The target was the tRNA-splicing endonuclease of Saccharolobus islandicus.

Target sequence: MVKALLVGSKVLIPNVDESRYIYSNGFYGKAIGISKPKGPKDIIRPLELSLIESVYLAKKGLIKVIDKNGEVLEYEKLYEYSSKIINKFDIMYRVYEDLREKGFIVRSGVKYGADFAVYTLGPGLEHAPYVVIAVDIDEEITPHELLSFGRVSHSTRKRLVLALVDRKSESVRYIMFKWVKM

Starting binder sequence: IDFSNGDYDAIIYRSLETDNNIAYLAIEKDNYLYTYRFDASDYDLDDDDLVITYEDLEKMELLDVQEFHLGARIKIREGEEDGITYPEFKVVDR

The two are predicted to dock like this:
Amino acid sequence: MVKALLVGSKVLIPNVDESRYIYSNGFYGKAIGISKPKGPKDIIRPLELSLIESVYLAKKGLIKVIDKNGEVLEYEKLYEYSSKIINKFDIMYRVYEDLREKGFIVRSGVKYGADFAVYTLGPGLEHAPYVVIAVDIDEEITPHELLSFGRVSHSTRKRLVLALVDRKSESVRYIMFKWVKM
Amino acid sequence: IDFSNGDYDAIIYRSLETDNNIAYLAIEKDNYLYTYRFDASDYDLDDDDLVITYEDLEKMELLDVQEFHLGARIKIREGEEDGITYPEFKVVDR
């Protein structure tokens, strides 16, 4: 079980060998100062995890998260902490977990204007085949927001997927969107 | 309905939960949202350069027309047609 440190809104794996191990098991996190690793052997610096990744890995028993006082945060406590910091954390985590359990590699989609970038093989081995936005099925969007989802996919040459979260059943459904010119 | 005299943005969408070739196309024009249903097997939806022509629309089934206005909102719901569930964009008045 890998030791990880909660530092503000991120989680740090300070040991480089353990960082490489976690990265090689699913392309989790980013090594500090290394923006374009070609593979696990390029992980020669501590790994930084998002809170979403950290809750998932803690729930799976791959990491043990330690707070500033040296105390272990169980994944339920880390989840509660994260949900106070990130406004749509609950919806994003449901989608993240569902995609990971389906065998996909799931990374941040922020640079695409989305929640996640989703791979089958991994970064550096393929372009991301999809970008994902998590949506609560009970929330409303504007017509412009609906059409703009397609434009995000088109402008990045990625297919956009809406992940519809039903909070009552905790189910996630996936809708592909493609912008076209007429 | 005449889309032939202008450039329009449209969205093709489909459920990834189904194993059929049914897809949908939504177009906004003049404060109306038009939704069409079509057989996607006639199209390469992975083609980044895909263009939908006016003649393509004539082959599609117009499924719904919803007026929307400034401040309108859309819920994404599950609709059902002929025993098939599909993503439905329902305009709601606010």

All structures and changes in binding were computed rather than measured.

## Variant 1

When introduced into the starting binder, E to D at position 17 slightly improved predicted binding. Both versions of this loop residue lay against target R173 and hydrogen-bonded to the backbone of target Y174, so the contacts did not explain the gain. Aspartate may hold the same charge in place with less flexibility. The mutation was kept.

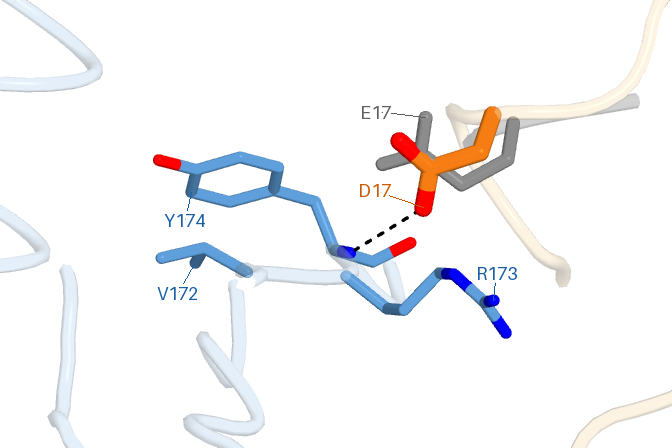
E to D at position 17 beside target V172, R173 and Y174, with the old side chain gray, the new one orange and target residues blue. Here and below, any dashes link polar atoms that lie close in one sampled model; the text goes by what most predictions agree on, which may be fewer bonds.

## Variant 2

Relative to the best design so far, H to G at position 69 was predicted to be neutral for binding. The loop histidine had only grazed target P143, and glycine made no lasting contact, so there was probably little to lose. H69 stayed.

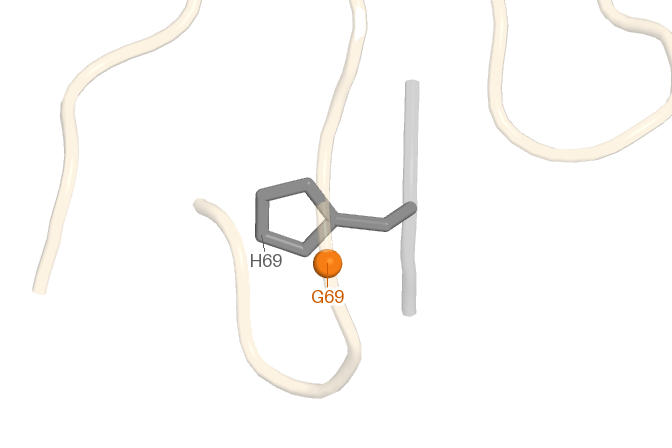
H to G at position 69, with no target residue close enough to draw.

## Variant 3

When K to L at position 75, E to K at position 88 and D to N at position 93 were modeled, the complex was slightly stabilized. On binder strand 5, lysine had skimmed target residues 137 to 140, whereas leucine rested against target D138 and E140. Binder R77 also gained a salt bridge to target D138. Positions 88 and 93 made no steady contact, but no mutation's share was isolated. All three were carried forward.

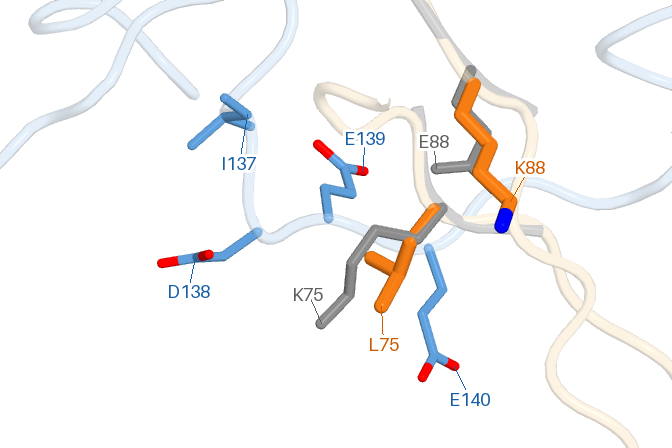
K to L at position 75 and E to K at position 88, with target I137 through E140.

## Variant 4

After Y to I at position 13, L to E at position 16 and I to V at position 52, the modeled interface was plausibly a little less stable. Position 13 lost target I175, position 16 lost target V161 and M176, and position 52 lost target V180. Thinner hydrophobic packing, with a charge placed beside a nonpolar patch, could account for the decline. None was kept.

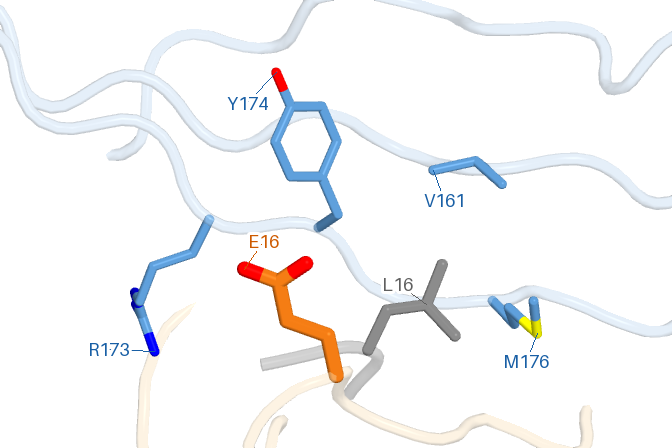
L to E at position 16, with target V161, R173, Y174 and M176.

## Variant 5

Taken together, Y to A at position 13, A to Q at position 72 and R to K at position 73 appeared to disfavor binding in the prediction. On binder strand 1, alanine still touched target F177 but, like isoleucine before it, missed target I175. Binder Q72 stayed peripheral, while K73 kept the arginine's partners and added target I141. Losing the aromatic ring was a reasonable, though unisolated, explanation. The variant was discarded.

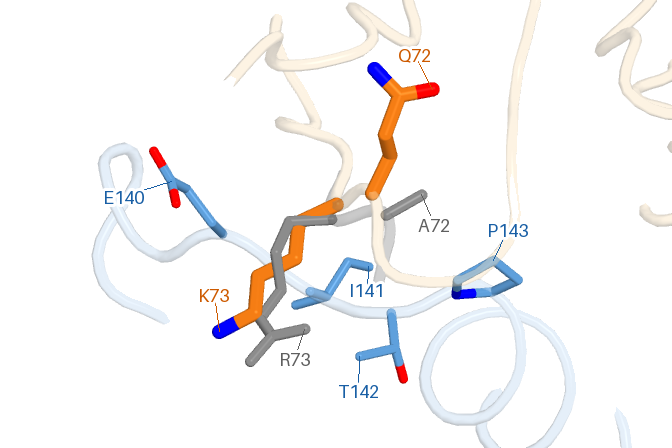
R to K at position 73 and A to Q at position 72, with target E140 through P143.

## Variant 6

Carrying G to E at position 6, D to E at position 46 and R to K at position 73, the binder was expected to attach about as firmly as before. Position 6 still only brushed target M182, position 46 kept its salt bridge to target R159, and position 73 remained against target E140 and T142. Conserving charge at the latter two sites probably preserved their roles. The mutations were not adopted.

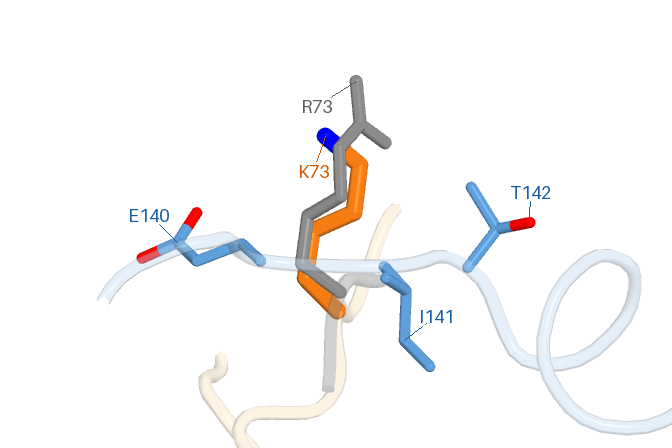
R to K at position 73, with target E140, I141 and T142.

## Variant 7

When introduced together, L to I at position 25, D to S at position 64 and F to L at position 68 improved predicted binding. In the binder, L68 covered target P143 as phenylalanine had, I25 gave up faint contacts with target V180 and M182, and position 64 stayed off the interface. Elsewhere, binder E28 reached target L147, and binder I76 replaced I74 in packing against target I141. The benefit may therefore have been indirect. This became the best design so far.

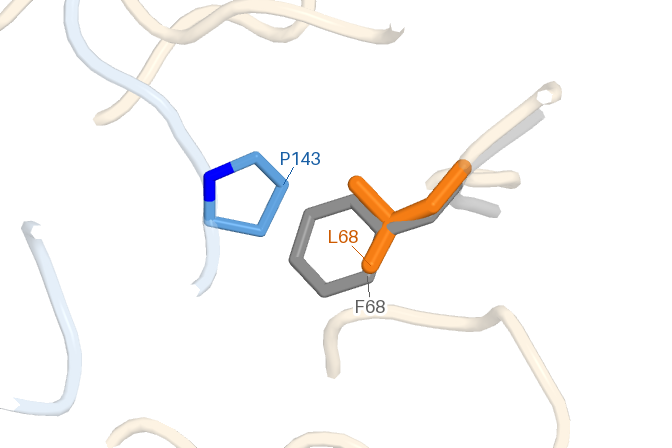
F to L at position 68, with target P143.

## Variant 8

The combination of T to S at position 18, Y to N at position 24 and L to K at position 75 was likely neutral for predicted binding. Positions 18 and 24 did not engage the target. The restored lysine touched target E140 but not D138, suggesting that leucine's extra contact was dispensable. The best design so far was unchanged.

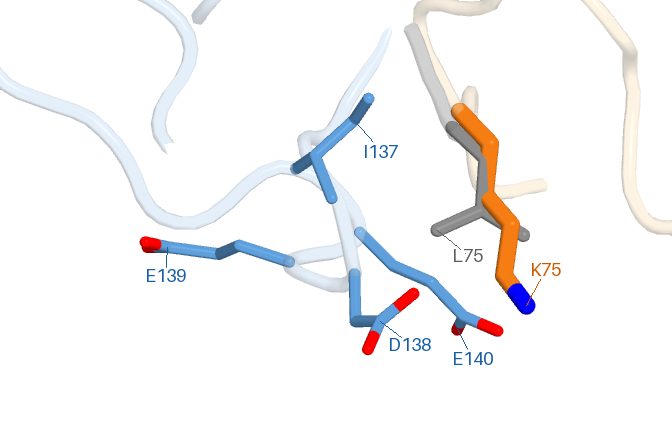
L to K at position 75, with target I137 through E140.

## Variant 9

When A to F at position 10, P to L at position 87 and F to V at position 89 were modeled, the stability of the complex was essentially unaffected. Binder F10 added packing against target V180, and binder L87 still met target I175. Binder V89, however, lost target F177 and scarcely reached L146. A gain and a loss may have cancelled. None was retained.

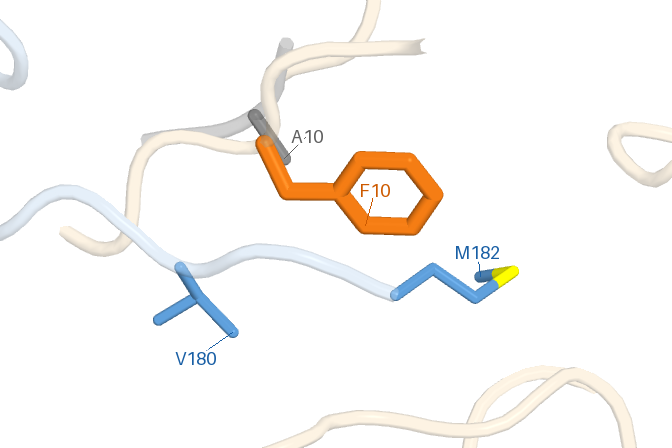
A to F at position 10, with target V180 and M182.

## Variant 10

After Y to V at position 8, R to H at position 14 and T to D at position 53, the interface was predicted to be less stable. Binder H14 preserved the contacts with target M176, and position 53 lost only a glancing touch. However, the backbone hydrogen bonds from binder position 8 to target M182 and from binder A10 to target V180 disappeared. This suggested fraying where binder strand 1 paired with the target's last strand. The variant was dropped.

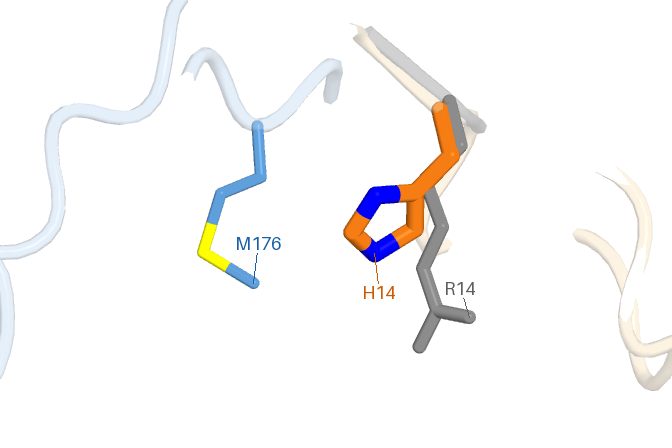
R to H at position 14, with target M176.

## Variant 11

As a set, I to A at position 12, L to A at position 50 and S to E at position 64 appeared to weaken predicted binding slightly. Binder A12 kept its backbone hydrogen bond to target K178 but no longer packed against V180 on that strand. Binder A50 fell short of target K178, and position 64 remained out of contact. The larger side chains probably helped cover the paired strands, and the set was not kept.

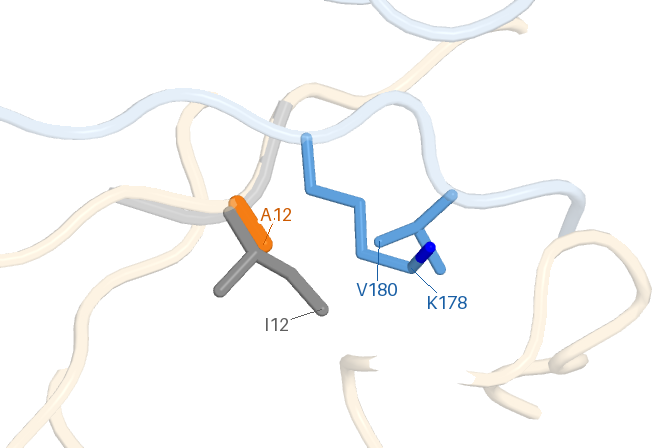
I to A at position 12, with target K178 and V180.

## Variant 12

Carrying D to E at position 17, I to L at position 25 and L to K at position 75, the binder was expected to attach less firmly. Each restored a starting residue. Position 17 kept its contacts, position 25 again grazed target V180 and M182, and position 75 lost target D138. Binder I74 also lost target L146. Since K75 had been tolerated in variant 8, positions 17 and 25 were the likelier causes. The reversions were discarded.

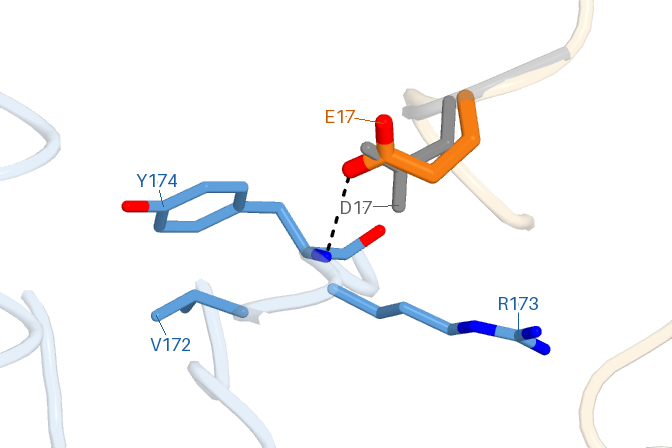
D to E at position 17, with target V172, R173 and Y174.

## Variant 13

When introduced into the binder, D to F at position 9, L to I at position 75 and P to I at position 87 had little effect on predicted binding. Position 9 traded a salt bridge to target R151 and a hydrogen bond to target W179 for packing against target W179 and K181, perhaps an even exchange. The new isoleucines at 75 and 87 still met target E140 and I175, respectively. None was carried forward.

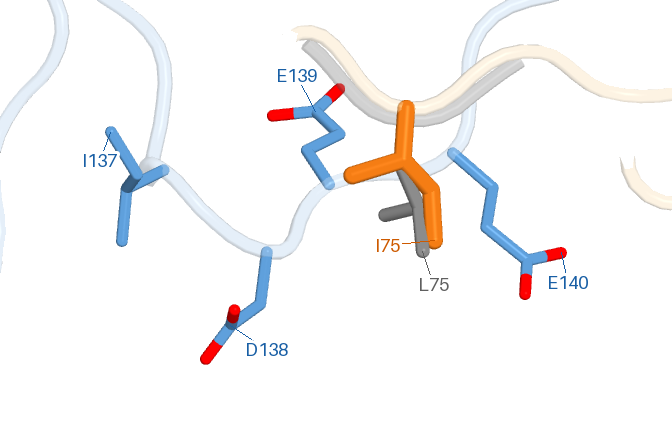
L to I at position 75, with target I137 through E140.

## Variant 14

Relative to the best design so far, T to W at position 53 was computed to be roughly neutral. The loop threonine had lightly touched target M182, and tryptophan found no steady partner, so its large ring presumably added little to the interface. T53 stayed.

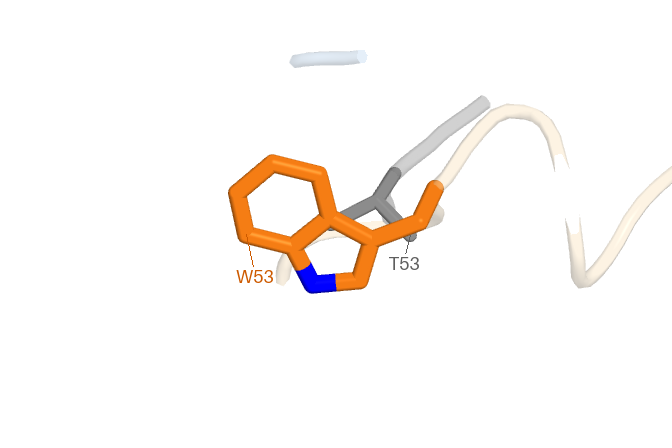
T to W at position 53, with no target residue near enough to show.

## Variant 15

When A to F at position 10, I to F at position 11 and D to Y at position 17 were modeled, the complex was destabilized. Both phenylalanines kept their predecessors' partners, but binder Y17 lost the hydrogen bond to the backbone of target Y174 and offered no negative charge to target R173. Binder D9, R14 and L16 also lost contacts. The loss of aspartate or crowding along strand 1 might have been responsible, although F10 had been tolerated in variant 9. The variant was set aside.

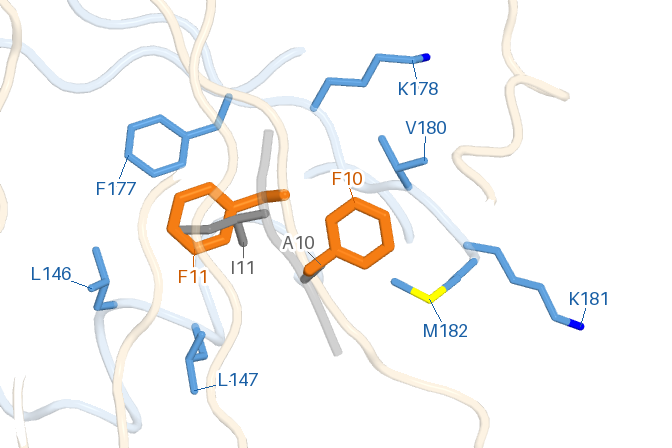
I to F at position 11 and A to F at position 10, with target L146, L147, F177, K178 and V180 through M182.

## The final design

The best design overall was variant 7, which included the mutations of variants 1 and 3 and was predicted to bind far better than the starting binder.

Final sequence: IDFSNGDYDAIIYRSLDTDNNIAYIAIEKDNYLYTYRFDASDYDLDDDDLVITYEDLEKMELLSVQELHLGARILIREGEEDGITYPKFKVVNR

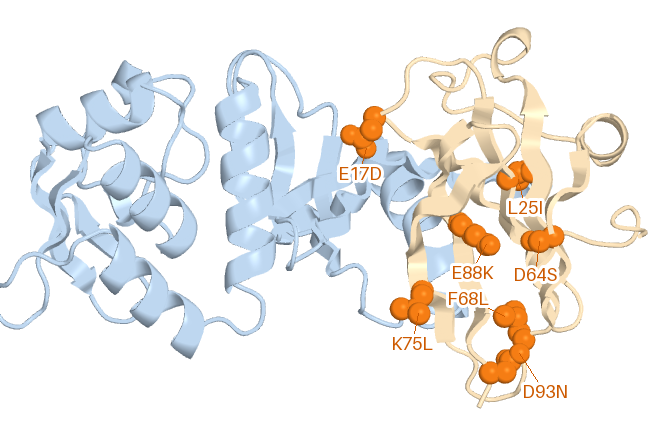
The final complex, with the target pale blue, the binder pale orange and side chains that differ from the start as orange spheres.

The predictions favored a binder whose residues 8 to 16 paired, backbone to backbone, with target Y174 through M182. Hydrophobic binder side chains covered this pairing: I11 on target L146, L147 and F177, I12 on target V180, Y13 across target I175 and F177, and L16 on target V161 and M176, with binder L50 and I52 alongside. Binder I74, I76 and F89 extended the nonpolar contact, and leucine at position 68 sufficed for target P143.

Around this core, the favored design matched charges, placing the short acid D17 by target R173, an acid at position 46 by target R159, and R77 by target D138. Binder positions 9, 73, 75 and 87 tolerated alternatives, while isoleucine at position 25 may have helped indirectly.

The predictions argued against shrinking the hydrophobic side chains along the paired strands, putting a charge at position 16, replacing D17 with a larger residue, or loosening the pairing near position 8. Most of these warnings came from combined mutations, so the part played by each residue remained an inference.